# Changes to a nanobody against a Halococcus metal-binding protein

The target, a metal-binding protein from Halococcus: MRKDESIQVHALLRAMKQHVEIEYGIDAEAFEEYDELVVQPEHVFAKKGKHQEALMLLAEKIADALAKSGSYSSDEDKEKREPIPA

The starting nanobody, numbered sequentially along its chain: QVQLQESGGGLVQAGGSLRLSCAASGSLSSNVINGWYRQAPGKQRELVAVIFGSFAAYADSVKGRFTISRDNAKNTVYLQMDSLRPEDTAVYYCNAIDLGPPPRLYWGQGTQVTVSS

Modelled complex:
Amino acid sequence: MRKDESIQVHALLRAMKQHVEIEYGIDAEAFEEYDELVVQPEHVFAKKGKHQEALMLLAEKIADALAKSGSYSSDEDKEKREPIPA
Amino acid sequence: QVQLQESGGGLVQAGGSLRLSCAASGSLSSNVINGWYRQAPGKQRELVAVIFGSFAAYADSVKGRFTISRDNAKNTVYLQMDSLRPEDTAVYYCNAIDLGPPPRLYWGQGTQVTVSS
Repeated sequence: MRKDESIQVHALLRAMKQHVEIEYGIDAEAFEEYDELVVQPEHVFAKKGKHQEALMLLAEKIADALAKSGSYSSDEDKEKREPIPA
Repeated sequence: QVQLQESGGGLVQAGGSLRLSCAASGSLSSNVINGWYRQAPGKQRELVAVIFGSFAAYADSVKGRFTISRDNAKNTVYLQMDSLRPEDTAVYYCNAIDLGPPPRLYWGQGTQVTVSS
């Protein structure tokens, strides 16, 4: 995938992260690891791989936030969502 | 209601290949993030691959060996796993984040992948 496409998808997922934060009243700590990344969508000189790493983190944190807010569609989905920390 | 069903798991020798499928039933929006996670015994679940639109990304541990893809006509997401190692042994789960509104999260029930030496 081209670098400019990776940046566009990164920007879209950050916007979706913001929608999830507002819609479900998510604590700012849920996305702290992402928010503290040096590479954000506007950093167009960063390598494509850094934008891809940020996207992996965003996808994971959006899923975690939805799990904690109870936005699952079924009880089976709830049971699979949150591993117990070791 | 959307249900996800994984298939394609099994026992394979190291160096071999498997293709996992994640078929969705029901209505998803046009904006869905699909992911493959895995959980080995005694470990935390980890995200190994994600796809959104034409974009795909991978955990470092699987880059160059795993490929995520989506067939929109079949409403199915795939994980092609090549050059498998014993360390890839885990239950593999697919998920879907339907971006909505409202955003919804769906999980499959998982499929076992066992890589023998």

All structures and outcomes here are computed predictions, and none has been tested by experiment.

1. The first variant has isoleucine in place of the binder's Asn31, a CDR1 residue with no steady target contact. In terms of predicted binding, this improves on the start, and it becomes the working design. Ile31 makes no steady contact either, but binder Leu105 gains a backbone hydrogen bond to target Ser71, so the benefit may be indirect.

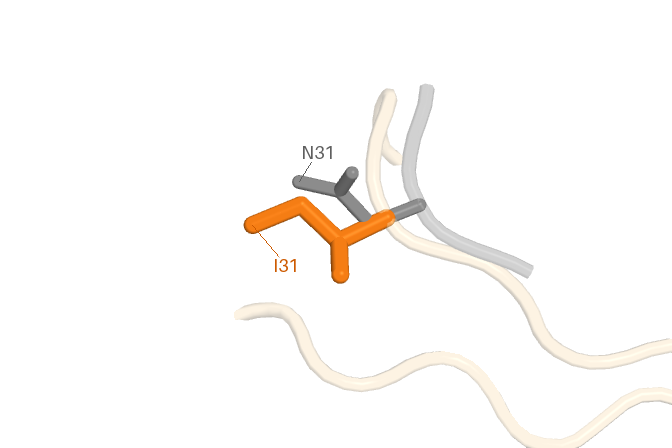
Isoleucine in place of Asn31, with no target residue near enough to draw; in close-ups, old side chains are gray, new ones orange and target residues blue. In every panel, a dashed line is a polar contact in that particular model; the text goes by what most predictions agree on, which may be fewer bonds.

2. Leucine goes in place of CDR3's Tyr106, which rests against target Ser73. Predicted recognition of the target is much poorer, and tyrosine stays. The model cannot place this binder reliably, suggesting that the ring supports either that contact or the loop's shape.

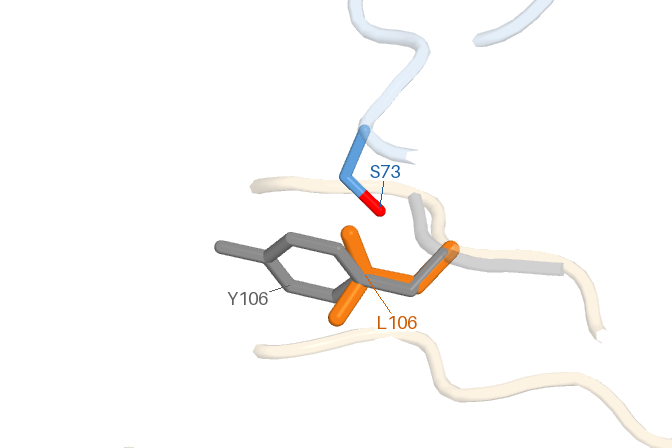
Leucine in place of Tyr106, overlaid on the earlier pose, with target Ser73.

3. Threonine goes in place of both Val32 (CDR1) and Ala56 (CDR2), and glycine in place of Ala57. Val32 has no steady contact, Ala56 grazes target Met1, and Ala57 packs against target Met56. Together, the changes appear to favor predicted binding strongly, and all are carried forward. Neither threonine makes steady contact and Gly57 only brushes Met56, but the binder shifts: its Pro102 meets target Glu23, while its Phe55 leaves target Val9 and the Ser71 bond is lost. Removing a methyl group may allow a better seating, though no change is isolated here.

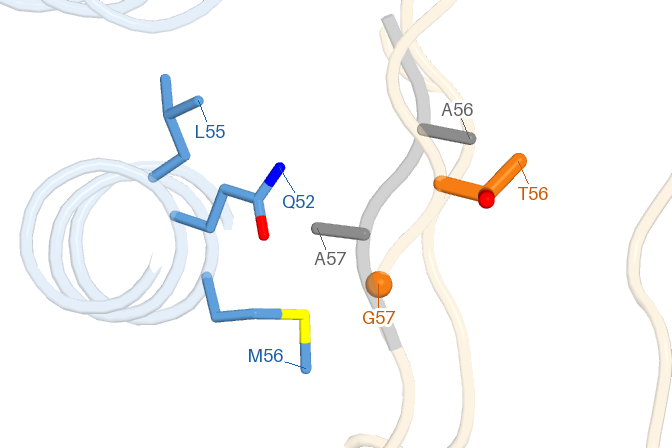
Glycine in place of Ala57 and threonine in place of Ala56, with target Gln52, Leu55 and Met56.

4. Glutamate goes in place of Ile31, which now grazes target Met16, and threonine in place of CDR3's Leu99, which packs against it. From what the model says, the pair likely diminishes binding, so it is dropped. Both Met16 contacts persist, and other binder residues gain packing, though Leu105 loses target Ala63. Polar side chains may be poor company for a greasy methionine.

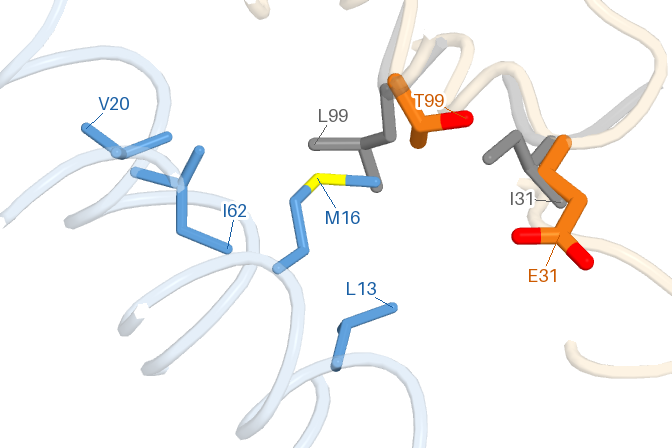
Threonine in place of Leu99 and glutamate in place of Ile31, with target Leu13, Met16, Val20 and Ile62.

5. This variant has valine in place of Ile33, tryptophan in place of CDR2's Phe55 and isoleucine in place of CDR3's Asn95. On the target, Ile33 contacts Leu13, Phe55 contacts Met1, Gln52 and Leu55, and Asn95 grazes Ala63. The combination seems highly unfavorable to predicted binding and is discarded. No reliable pose emerges; tryptophan may be too bulky, but any of the three could be responsible.

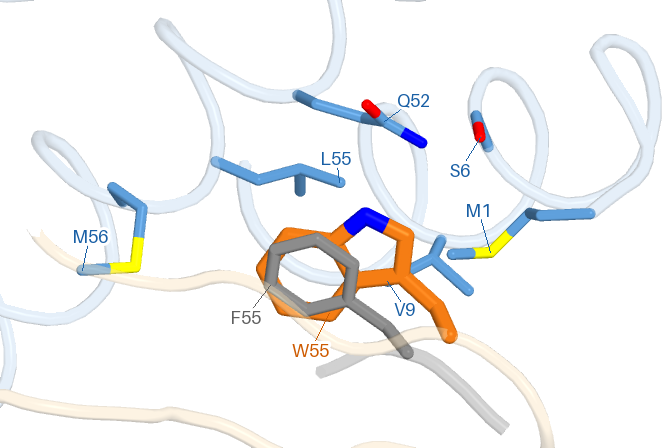
Tryptophan in place of Phe55, with target Met1, Ser6, Val9, Gln52, Leu55 and Met56.

6. CDR3 takes alanine in place of Leu99, asparagine in place of Arg104 and phenylalanine in place of Leu105. On the target, Leu99 covers Met16, Arg104 brushes Leu66 and Arg81, and Leu105 lies against Ala63, Leu66 and Ala67. For predicted binding this is a large step backward, and none is kept. The pose is uncertain, but shrinking one leucine and enlarging the other could spoil the fit.

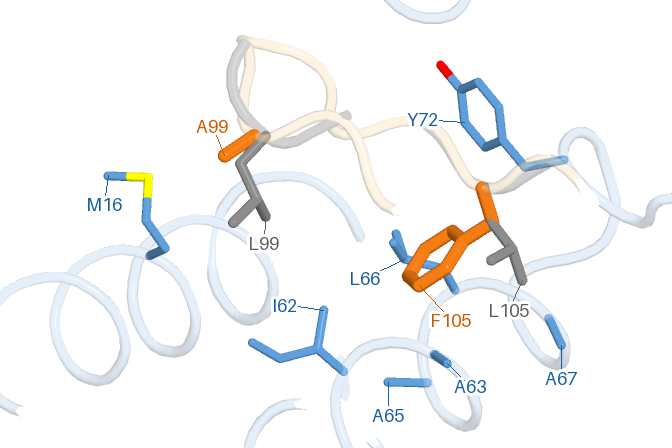
Phenylalanine in place of Leu105 and alanine in place of Leu99, overlaid on the earlier pose, with target Met16, Ile62, Ala63, Leu66 and Ala67.

7. Tyrosine goes in place of Phe55, the ring against target Met1, Gln52 and Leu55. Modelled recognition is far poorer, so phenylalanine stays. One added hydroxyl leaves the model unable to settle on a pose. As tryptophan was also part of a large loss, this site may lack room for a bigger or more polar ring.

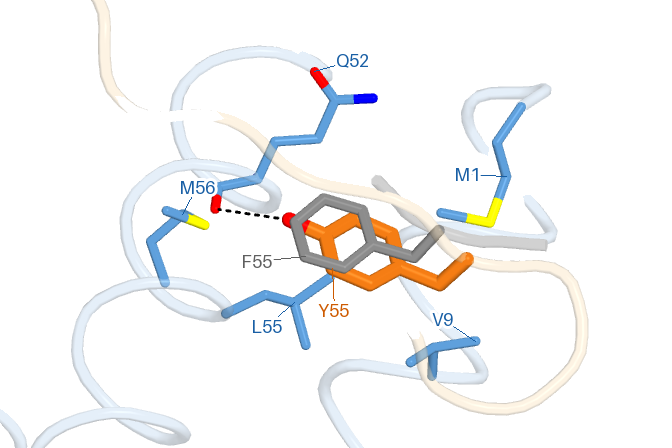
Tyrosine in place of Phe55, with target Met1, Val9, Gln52, Leu55 and Met56.

8. Aspartate goes in place of Arg104, which only skims target Leu66 and Arg81. Taken on its own, the change appears neutral for predicted binding and is not adopted. Asp104 skims target Tyr24 and Leu66, while binder Arg45 loses a salt bridge to target Asp64 and binder Pro102 leaves target Glu23. Tolerance of a reversed charge suggests a peripheral position.

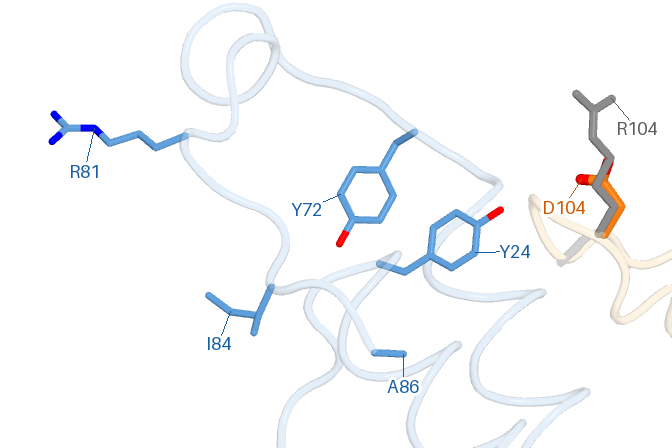
Aspartate in place of Arg104, with target Tyr24, Tyr72 and Arg81.

9. Leucine goes in place of Asn95, which lightly touches target Ala63. According to the model, this likely weakens binding greatly, and asparagine stays. Leu95 touches Ala63 just as lightly, and binder Trp107 gains packing on target Arg81. The contacts do not explain the loss; asparagine may help shape the base of CDR3.

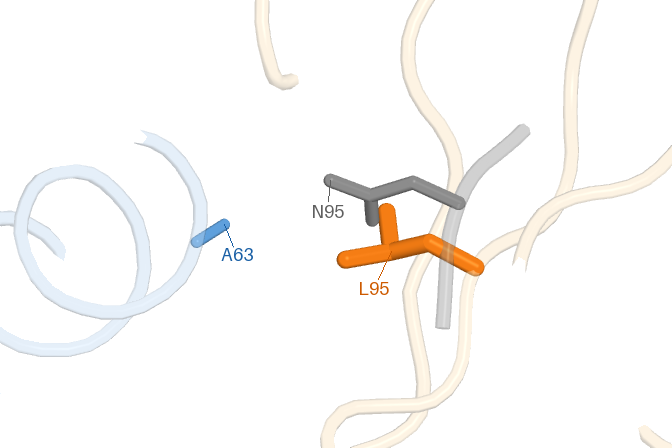
Leucine in place of Asn95, with target Ala63.

10. Here glycine is in place of Ser54, valine in place of Ile97 and tyrosine in place of Leu105. On the target, Ser54 grazes Met1, Ile97 packs against Ile62 and Ala63, and Leu105 against Ala63, Leu66 and Ala67. The set seems very unfavorable to predicted binding and is dropped. No dependable pose results. A ring at 105 may again be too large, though it is never tested alone.

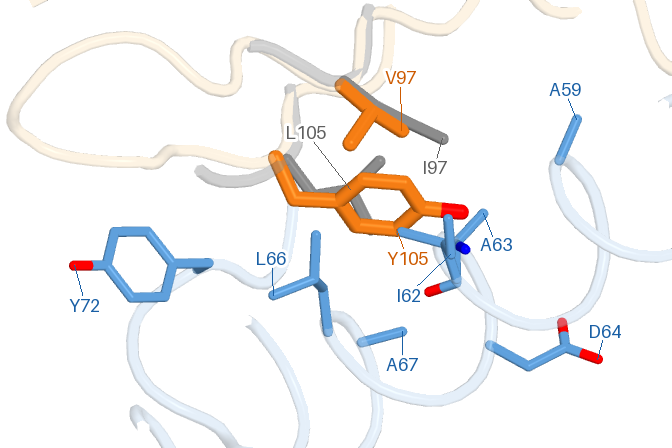
Tyrosine in place of Leu105 and valine in place of Ile97, overlaid on the earlier pose, with target Ile62, Ala63, Leu66 and Ala67.

11. Valine goes in place of Ile31, leucine in place of Ile97 and glutamine in place of CDR3's Pro103. On the target, Ile31 grazes Met16 and Ile97 contacts Ile62 and Ala63, while Pro103 nestles among His19, Val20, Tyr24 and Leu66, its backbone hydrogen-bonded to Tyr24. Predicted binding falls far behind the working design, which stands. The model finds no trustworthy pose. Losing the rigid, well-packed proline is a plausible cause, but the other changes may contribute.

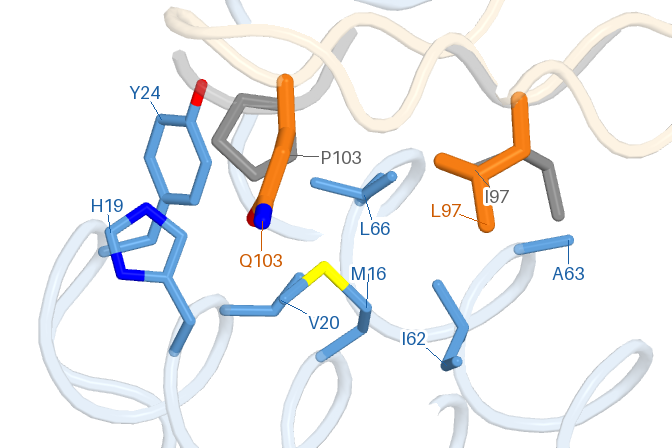
Glutamine in place of Pro103 and leucine in place of Ile97, overlaid on the earlier pose, with target His19, Val20, Tyr24, Ile62, Ala63 and Leu66.

12. Methionine goes in place of Ile33, which contacts target Leu13, and lysine in place of Pro102, which contacts target Glu23. Predicted recognition is better, and this becomes the working design. Met33 keeps Leu13 and reaches target Ala59 and Ile62, whereas Lys102 only brushes target Glu23 and Tyr24. Binder Ile31 now packs on target Met16, binder Val50 trades target Met56 for Ala59, and the binder's Gly100 backbone bonds to target His19. Methionine's longer, flexible chain may fill the hydrophobic surface better, although the two changes are not separated.

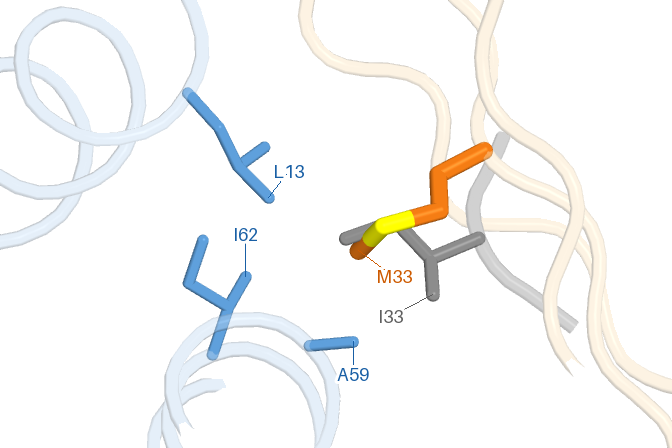
Methionine in place of Ile33, with target Leu13, Ala59 and Ile62.

13. Histidine goes in place of CDR2's Tyr58, which grazes target Met56, and arginine in place of Pro103, which is bonded to target Tyr24 and also contacts His19, Val20, Glu23 and Leu66. The pair appears to disfavor predicted binding strongly and is set aside. Again a long polar residue at 103 comes with no reliable pose, pointing to a need for proline without proving it.

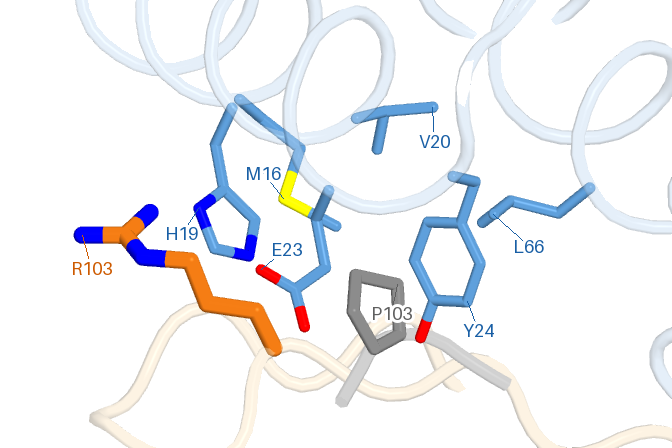
Arginine in place of Pro103, with target Met16, His19, Val20, Glu23, Tyr24 and Leu66.

14. Alanine returns in place of Gly57, which lightly touches target Met56. By the model's account, this likely diminishes binding a great deal, so glycine stays. Ala57 packs on Met56 and binder Phe55 regains target Val9, but binder Ile31 loses target Met16 and binder Met33 loses target Ile62. The methyl group may tilt the binder away from its CDR1 contacts, which suggests that glycine mattered in variant 3.

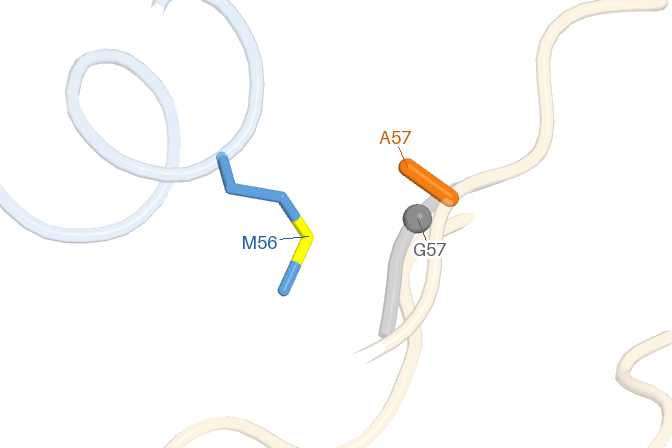
Alanine in place of Gly57, with target Met56.

15. Phenylalanine goes in place of Ile31, histidine in place of Lys102 and glutamine in place of Arg104. On the target, Ile31 packs against Met16, Lys102 skims Glu23 and Tyr24, and Arg104 skims Tyr24, Ser71 and Tyr72. The changes seem inconsequential for predicted binding and are not kept. Phe31 retains Met16, His102 hydrogen-bonds to Glu23 and Gln104 to Tyr24, while the bond from binder Gly100 to target His19 disappears. Hydrogen bonds at an exposed edge may gain little because water competes for them.

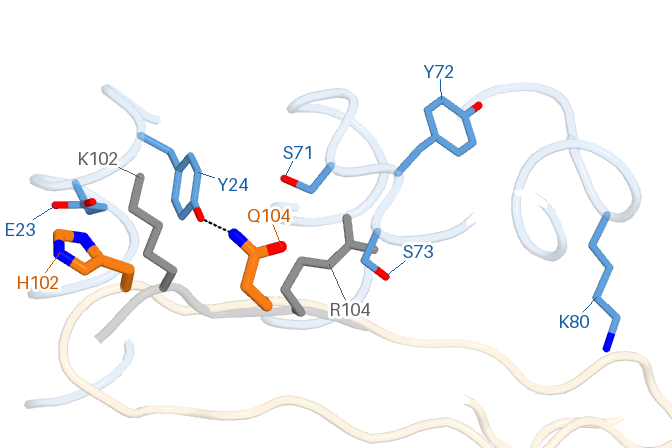
Glutamine in place of Arg104 and histidine in place of Lys102, with target Glu23, Tyr24, Ser71 and Tyr72.

16. Valine goes in place of Gly57 and serine in place of Ala59, both binder residues that graze target Met56, and histidine in place of the loosely engaged Arg104. In predicted binding this is a step backward, and the working design holds. Ser59 still grazes Met56, Val57 packs on target Gln52 and Met56, and His104 contacts target Ser71 and Tyr72 and hydrogen-bonds to Ser73. Yet binder Met33 loses target Ile62, as it did with Ala57, so a side chain at 57 may again disturb the seating.

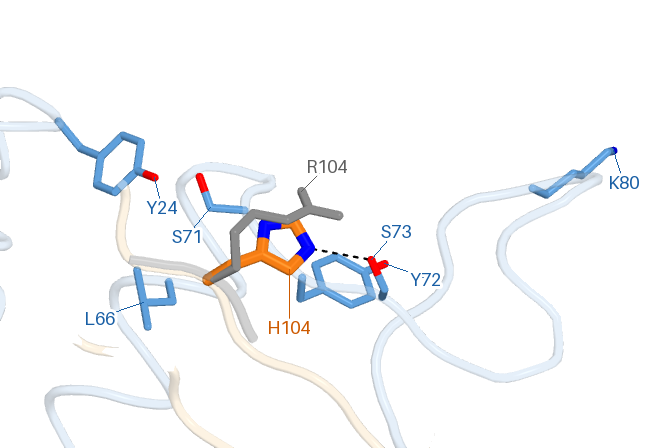
Histidine in place of Arg104, with target Tyr24, Ser71, Tyr72 and Ser73.

17. Asparagine goes in place of CDR2's Val50, which contacts target Ala59, and threonine in place of Gly100, whose backbone bonds to target His19. Modelled recognition is poorer, and neither is kept. Asn50 retains Ala59 and binder Lys102 packs on target Glu23 and Tyr24, but Thr100 has no steady contact and binder Ile31 loses target Met16. Either a polar group against alanine or a turn deprived of glycine could be the cost.

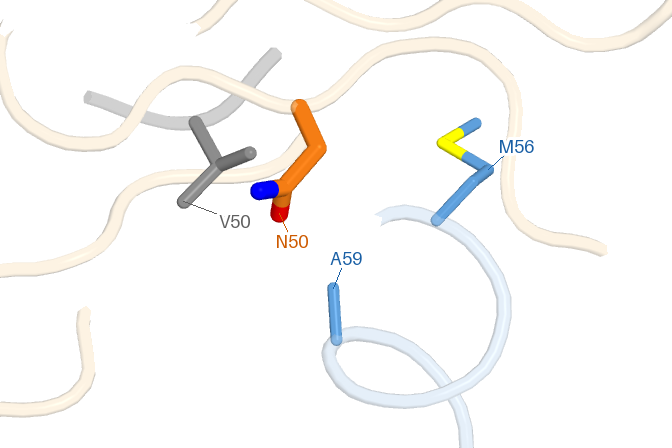
Asparagine in place of Val50, with target Met56 and Ala59.

18. Glutamate goes in place of Arg104, which brushes target Tyr24, Ser71 and Tyr72. By itself, this appears neutral for predicted binding, and arginine stays. Glu104 only grazes target Tyr24 and Leu66, again suggesting that charge here matters little.

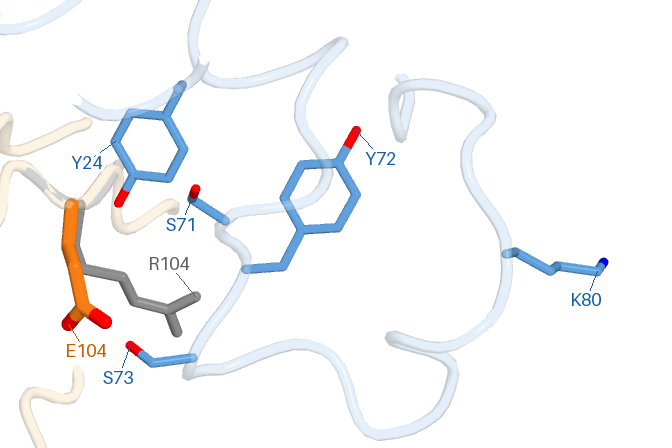
Glutamate in place of Arg104, with target Tyr24, Ser71, Tyr72, Ser73 and Lys80.

The best design overall is variant 12, which carries Ile31, Thr32, Met33, Thr56, Gly57 and Lys102. It is predicted to bind far better than the start, with a confidently modelled interface.

Its sequence: QVQLQESGGGLVQAGGSLRLSCAASGSLSSITMNGWYRQAPGKQRELVAVIFGSFTGYADSVKGRFTISRDNAKNTVYLQMDSLRPEDTAVYYCNAIDLGPKPRLYWGQGTQVTVSS

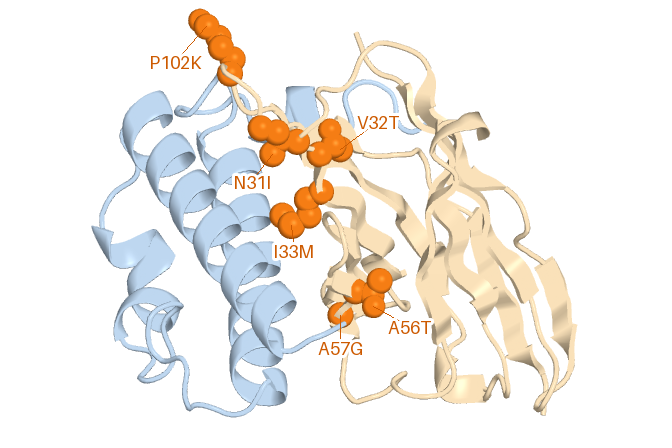
The final complex, with the target pale blue, the binder pale orange and side chains that differ from the start as orange spheres.

The predictions favor a binder that covers the target's helices with closely fitted hydrophobic side chains. In CDR1, Ile31 meets target Met16, and Met33 spans target Leu13, Ala59 and Ile62. Framework Leu47 lies on target Met56 and Glu60. In CDR2, Val50 covers target Ala59, Phe52 covers target Val9, Leu12 and Leu13, and Phe55 covers target Met1, Gln52, Leu55 and Met56. CDR3 sets aliphatic Ile97, Leu99 and Leu105 against target Met16, Ile62, Ala63, Leu66 and Ala67, while its Gly100, Pro101 and Pro103 offer backbone hydrogen bonds to target His19 and Tyr24.

Single changes give the clearest predicted warnings: avoid tyrosine at binder position 55, alanine at 57, and leucine at 95 or 106. Combined changes argue more tentatively against replacing Pro103, putting a ring at 105, or making 31, 50 or 99 polar. Position 104 accepts either charge, and extra contacts at that edge bring no predicted gain in these variants.